The target was a HEPN domain-containing protein.

Target sequence: MFDPSDFLDLARELGKNNEARIRTAVGRAYYASFLAIRNSMAIEEKTPEVHRTVLSMLYKKNAVIANKLHYLRRQRNIADYDTKLAMGADDADKAVKLAEEITEWRG

Starting minibinder sequence: QMPRVVELPKGWLLVLDSRGLHLVNVDDPTQEIIWLTPENAPRYEREMRERYGIDLAKAIAEVLQ

Every structure and binding outcome here was computed, and nothing was measured.

Round 1 combined the binder mutations p.Leu13Gln and p.Val26Ile, and the model judged the result far less likely to bind than the starting design, the first baseline. Leu13, in the binder's second strand, had rested against target Tyr59, whereas glutamine hydrogen-bonded to target Ser56. Loop residue Ile26 kept valine's contacts with target Arg52, Leu55, Ser56 and Tyr59, and its backbone hydrogen bond to Arg73. Losing hydrophobic cover on the tyrosine was a plausible cause, though neither mutation was isolated.

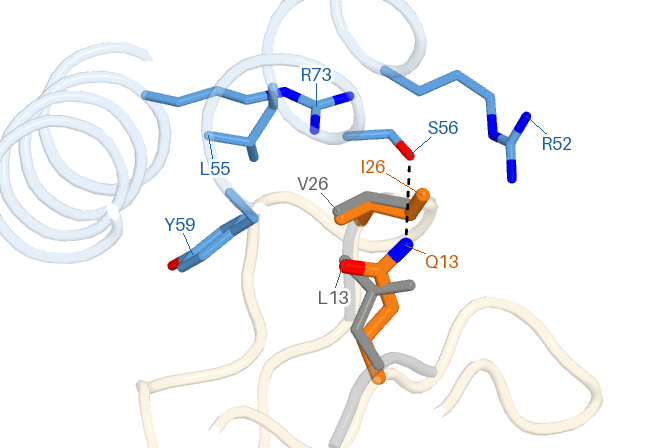
Mutations p.Leu13Gln and p.Val26Ile, with old side chains gray, new ones orange, and target Arg52, Leu55, Ser56, Tyr59 and Arg73 blue. These views use one predicted model apiece and draw its polar contacts as dashes; some don't hold up in repeat predictions, and the text doesn't count them.

Round 2 tried p.Ile33Pro, which left the predicted likelihood of binding about the same and was not kept. The loop isoleucine had lain against target Asn67 and His70, while proline only grazed Arg74. Binder Val24 lost contact with target His70, and binder Thr30 lost its backbone hydrogen bond to target Arg74. Possibly in compensation, binder Asn25 gained a backbone hydrogen bond to His70, and binder Glu7 packed against target Lys60.

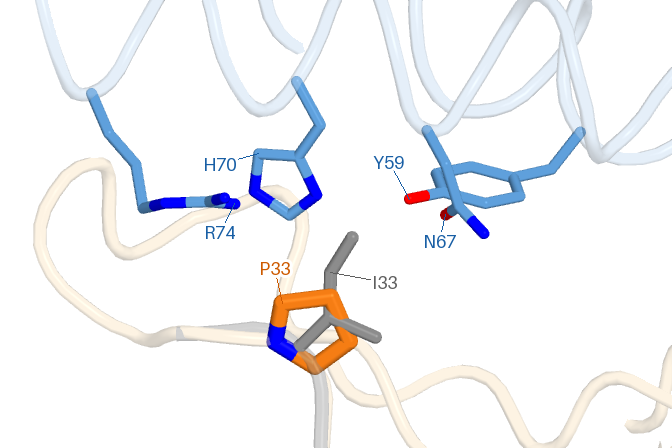
Mutation p.Ile33Pro with target Tyr59, Asn67, His70 and Arg74.

In round 3, p.Trp35Tyr made the design less likely to bind, by the model. Both aromatic residues at this loop position merely brushed target Asn67, so their direct contacts did not explain the decline. Elsewhere, binder Arg19 lost its hydrogen bond to the backbone of target Ala63, though that need not have been the cause.

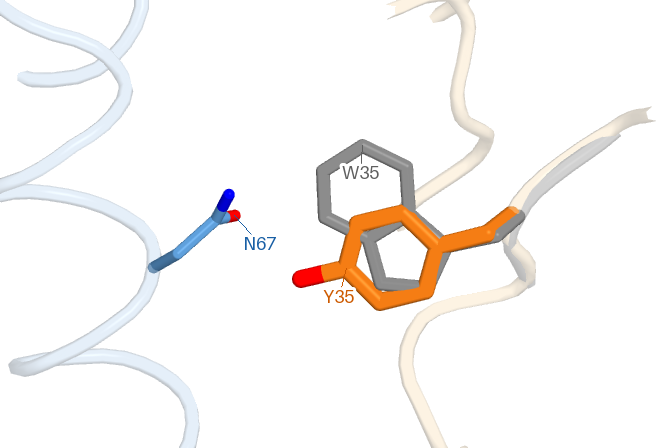
Mutation p.Trp35Tyr with target Asn67.

Round 4 brought together p.Glu7Met, p.Asp17Thr and p.Arg19Lys, and the modelled chance of binding fell. In the binder's first strand, Met7 still touched target Lys60 but could not replace glutamate's salt bridge. In the second strand, Thr17 met target Val64 where aspartate had met Ala63. Loop residue Lys19 found no stable partner, giving up arginine's hydrogen bond to Ala63 and contact with Val64. Binder Pro3 also lost target Lys60 and Lys61, and binder Val5 lost Lys60. The losses were too widespread to assign to one mutation.

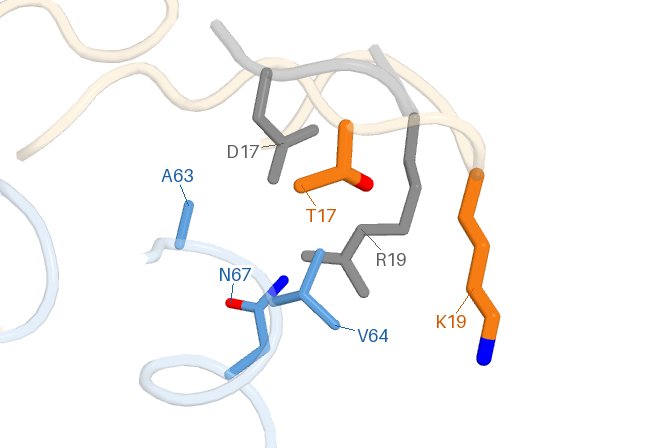
Mutations p.Asp17Thr and p.Arg19Lys with target Ala63, Val64 and Asn67.

Round 5 paired p.Val24Glu with p.Trp35Phe, leaving the design much less likely to bind in the prediction. Val24, in the binder's third strand, had sat against target Tyr59 and His70, while Trp35 had been peripheral. The variant could not be placed reliably on the target. Burying a carboxylate against those rings was probably costly, although the accompanying mutation may have contributed.

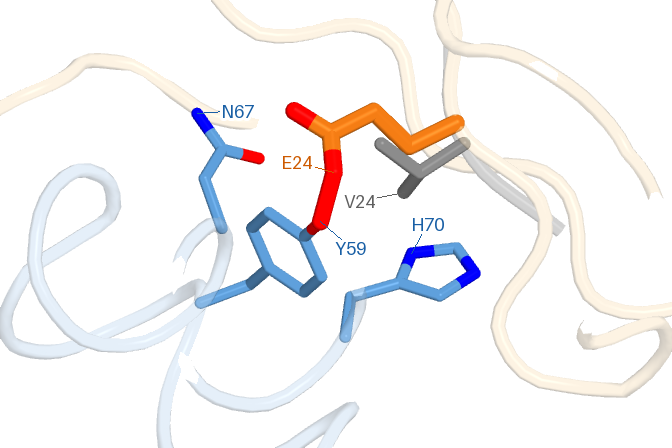
Mutation p.Val24Glu with target Tyr59, Asn67 and His70.

Round 6 reversed a loop charge with p.Glu32Lys, and the model rated binding about as likely as before, so the baseline stayed. Glutamate had formed a salt bridge with target Arg74, and lysine still lay against that arginine despite their like charges. The bridge therefore appeared dispensable. Binder Arg19 again lost its hydrogen bond to target Ala63, which suggested that this loss alone did not explain round 3.

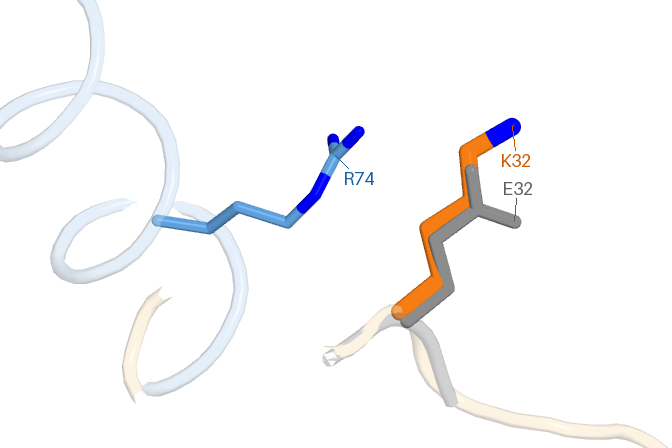
Mutation p.Glu32Lys with target Arg74.

Round 7 introduced p.Val24Lys alone, and binding became far less likely, by the model. Where valine had fitted against target Tyr59 and His70, lysine gave no trustworthy arrangement of the complex. Together with round 5, this suggested that the site had little tolerance for a longer, charged side chain of either sign.

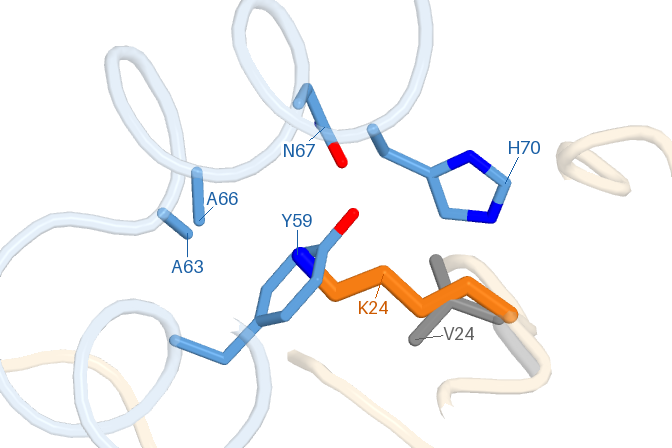
Mutation p.Val24Lys, overlaid on the earlier design's pose, with target Tyr59, Ala63, Ala66, Asn67 and His70.

In round 8, p.Gln1Ser and p.Ile33Val produced a design that the model found more likely to bind, and it became the baseline. Binder residue 1 had no lasting target contact in either form. The smaller Val33 kept target His70 but released Asn67. Meanwhile, binder Glu7 gained packing against target Lys60, and binder Val24 lost its contact with His70. Trimming residue 33 may have eased the fit, but its effect was not separated from that of the terminal change.

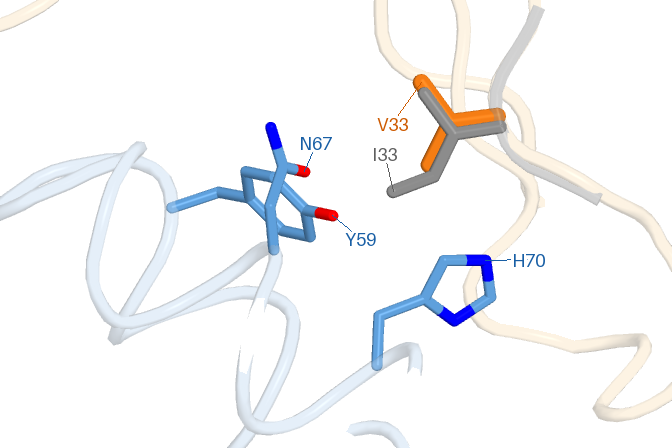
Mutation p.Ile33Val with target Tyr59, Asn67 and His70.

Round 9 tested p.Gln31Glu, with no appreciable change in the predicted chance of binding, and the mutation was not adopted. Both versions of this loop residue hydrogen-bonded to target His70 through the backbone, an interaction that would be expected to depend little on whether the side chain ended in an amide or a carboxylate.

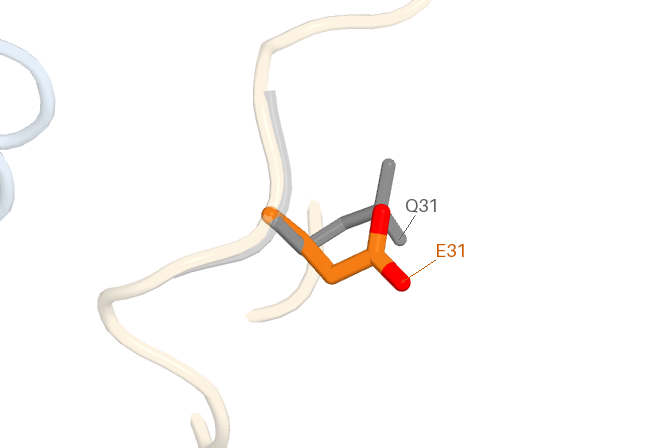
Mutation p.Gln31Glu, with no target residue near enough to be drawn.

Round 10 combined p.Thr30Ser, p.Gln31Glu and p.Met48Gln. Binding was more likely, by the model, and all three entered the baseline. In the binder's loop, Thr30 had skimmed target Arg74 and Asn77, whereas Ser30 skimmed only Arg74, and Glu31 retained the backbone bond to target His70. Residue 48, in the binder's helix, made no stable target contact before or after. Binder Pro29 gained packing and a backbone hydrogen bond with Arg74, and binder Val24 regained His70, while binder Glu7 lost its packing against target Lys60. The loop may have settled more favorably, although no single mutation could be credited.

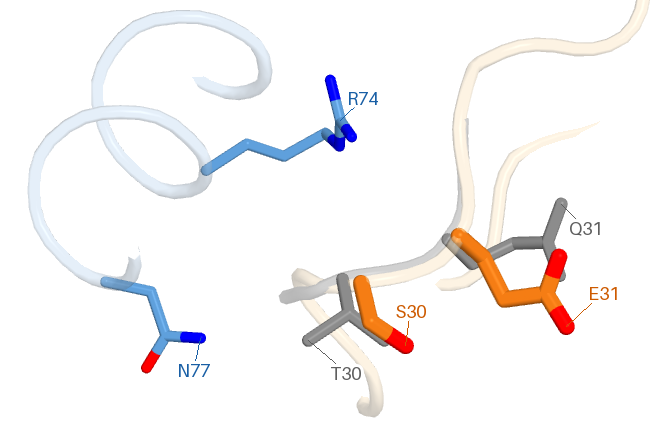
Mutations p.Thr30Ser and p.Gln31Glu with target Arg74 and Asn77.

Round 11 applied p.Glu7Asp, p.Asp17Phe and p.Pro29Lys, which sharply lowered the modelled likelihood of binding. Binder Asp7 preserved the salt bridge to target Lys60. The bulky Phe17 spread across target Ala63, Val64 and Asn67, while binder Arg19 and His22 lost their interactions with those same residues, suggesting displacement. Binder Lys29 surrendered proline's contacts with target Arg73, Arg74 and Asn77. New backbone hydrogen bonds from binder Asn25 to target His70 and binder Asp27 to target Arg73 apparently did not make up the difference.

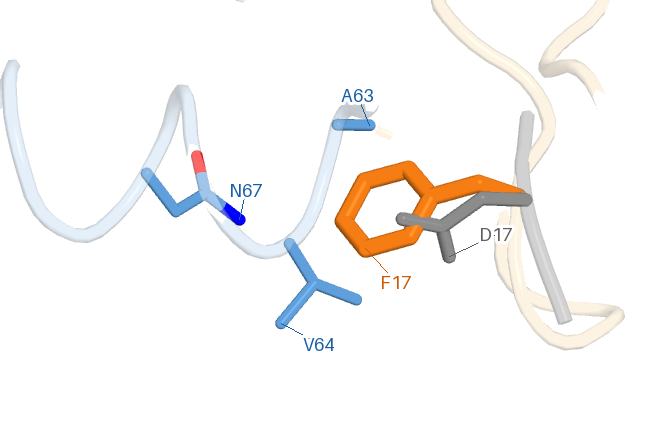
Mutation p.Asp17Phe with target Ala63, Val64 and Asn67.

Round 12 placed p.Glu45Ile in the binder's helix, and the design was about as likely to bind as the baseline, by the model. Neither side chain engaged the target consistently, which probably explained why exchanging a charge for a hydrophobic group mattered so little. Glutamate was retained.

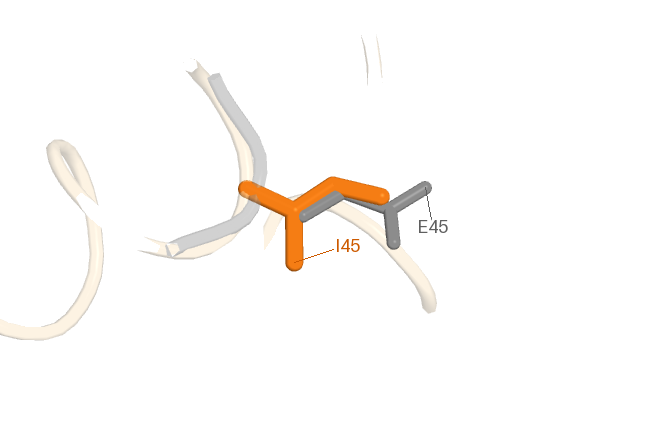
Mutation p.Glu45Ile, with no target residue close enough to show.

In round 13, p.Leu13Val and p.Val26Ile made predicted binding much less likely. The shorter Val13 no longer reached target Tyr59. Binder Ile26 kept the contacts with target Leu55, Ser56 and Tyr59 and the backbone bond to Arg73, and it added Arg52. As in round 1, the loss of leucine's contact with the tyrosine offered an explanation, this time with a residue that was still hydrophobic. Both rounds included Ile26, however, so a penalty from its extra bulk could not be excluded.

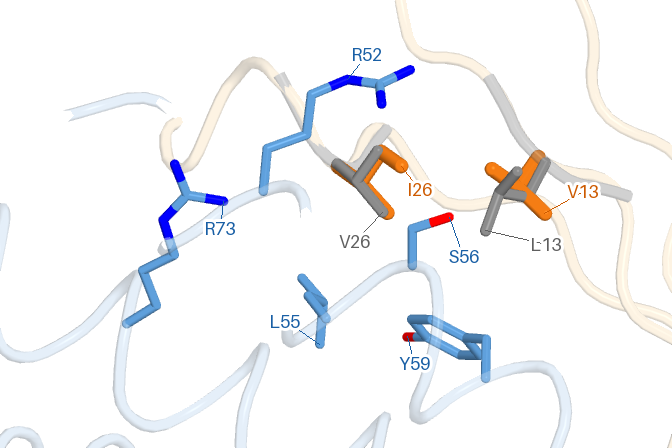
Mutations p.Leu13Val and p.Val26Ile with target Arg52, Leu55, Ser56, Tyr59 and Arg73.

Round 14 tried p.Met2Pro, and the model saw essentially the same chance of binding, so the baseline stood. Methionine and proline each made only glancing contact with target Lys60. This position near the binder's amino terminus seemed to contribute little, whether its residue was flexible or rigid.

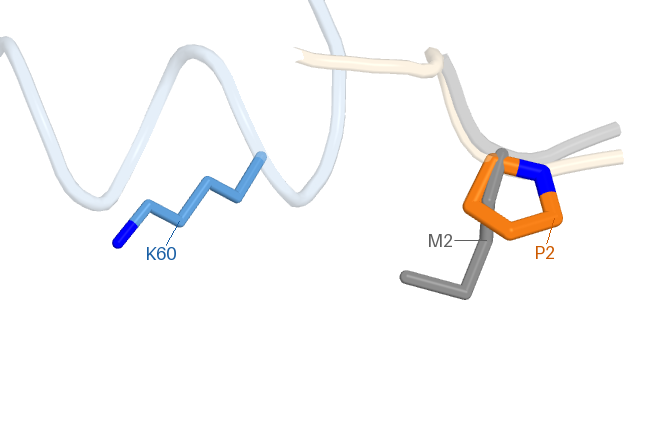
Mutation p.Met2Pro with target Lys60.

Round 15 introduced p.Val24Ala, which raised the predicted likelihood of binding and was carried into the baseline. Alanine stayed against target Tyr59 but no longer reached His70. Binder Asn25 gained a backbone hydrogen bond to His70, and binder His22 added packing against target Asn67. In exchange, binder Pro29 lost its hold on target Arg74, and binder Glu31 lost its backbone bond to His70. A smaller nonpolar side chain may have let the third strand sit closer, an inference consistent with the poor results for glutamate and lysine here.

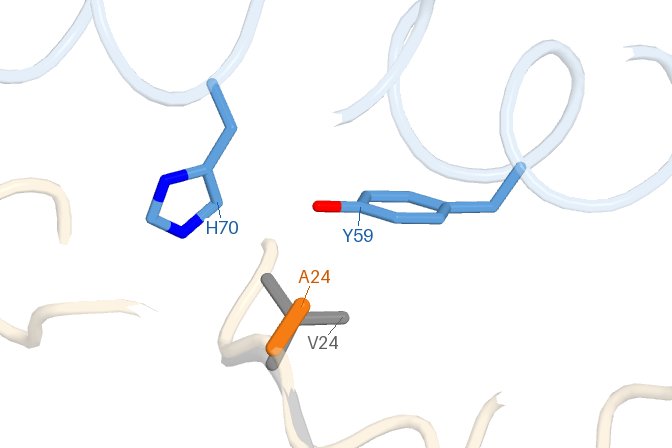
Mutation p.Val24Ala with target Tyr59 and His70.

Round 16 combined p.Glu7Arg, p.Glu31Leu and p.Glu32Trp, and the model considered the variant far less likely to bind. Binder Arg7 lost the salt bridge to target Lys60 and lay near the like charge of target Arg52. Leu31, like the glutamate before it, only brushed target His70 and Arg74. Trp32 lay against target Tyr71 and Arg74 without the former salt bridge. Removing these acids from a binder facing a basic surface probably hurt. Round 6 made position 7 a likelier culprit than the lost charge at 32, though tryptophan's bulk was never tested alone.

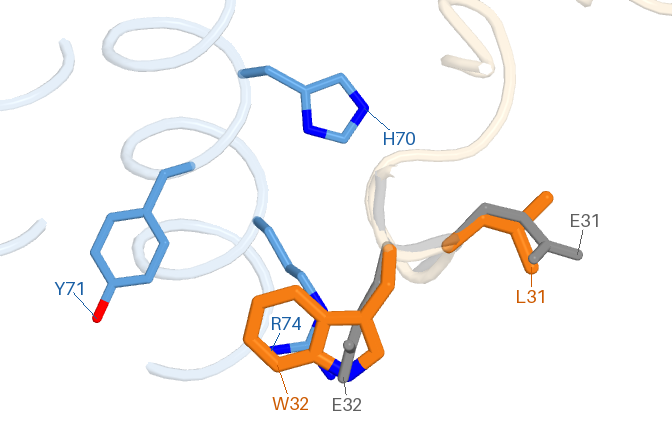
Mutations p.Glu31Leu and p.Glu32Trp with target His70, Tyr71 and Arg74.

In round 17, p.Arg19Leu and p.Asp27Glu brought a large drop in the computed chance of binding. Binder Leu19 still touched target Val64, but its side chain could not hydrogen-bond to the Ala63 backbone. Loop residue Glu27 kept aspartate's packing and salt bridge with target Arg52. Since the Ala63 bond had been lost harmlessly in round 6, the contacts did not account for so large a decline, and either mutation could have been responsible.

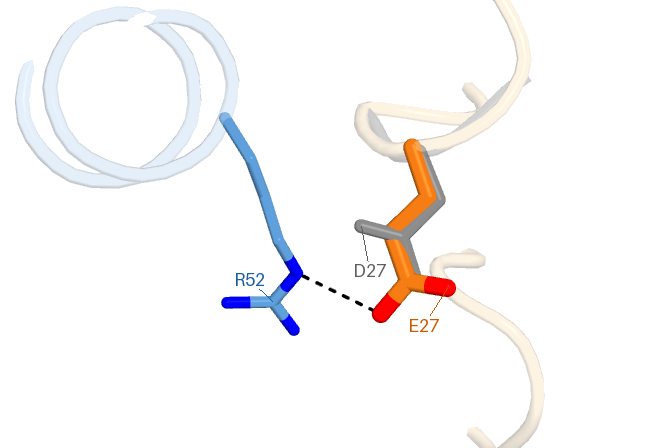
Mutation p.Asp27Glu with target Arg52.

The best design was the baseline from round 15, carrying p.Gln1Ser, p.Val24Ala, p.Thr30Ser, p.Gln31Glu, p.Ile33Val and p.Met48Gln. By the model, it was far more likely to bind than the starting design, and its interface was predicted with confidence.

Final sequence: SMPRVVELPKGWLLVLDSRGLHLANVDDPSEEVIWLTPENAPRYEREQRERYGIDLAKAIAEVLQ

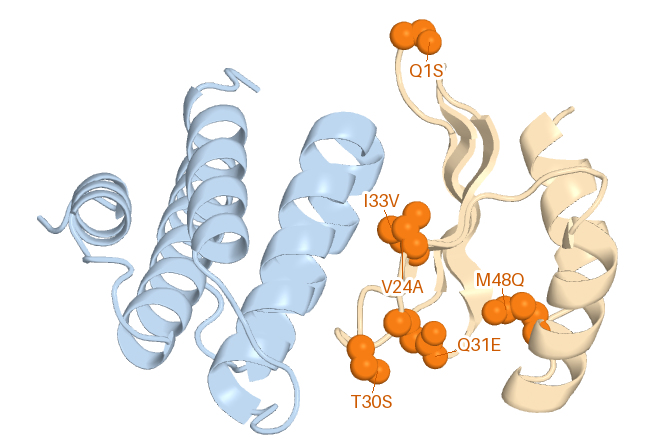
The whole final complex, with the target pale blue, the binder pale orange and side chains that differ from the start shown as orange spheres.

The predictions favored a binder that laid its strands and loops across the target's helices, with closely fitted nonpolar side chains around target Tyr59. Binder Leu13, Val15, Ala24 and Val26 supplied that patch. The clearest preference was at position 24, where alanine surpassed valine and the variants with long, charged residues fared very poorly. Leu13 and Val26 were best left together, as their contributions were never separated. Nearby, target Asn67 and His70 were met by binder His22, the backbone of Asn25 and a compact Val33.

Around that patch, the favored designs kept binder Glu7 opposite target Lys60 and binder Asp27 opposite target Arg52, while the charge at binder position 32 mattered less. They also kept binder Asp17 and Arg19 by target Ala63 and Val64, binder Pro29 against target Arg73 and Asn77, and binder Trp35 despite its slight contact. Binder positions 2 and 45 tolerated the substitutions tried. The predictions argued most directly against a long, charged residue at binder position 24. On the weaker evidence of combined mutations, they also argued against a shorter or polar residue at 13, removing or reversing the charge at 7, a bulky aromatic at 17, and replacing Arg19 or Pro29.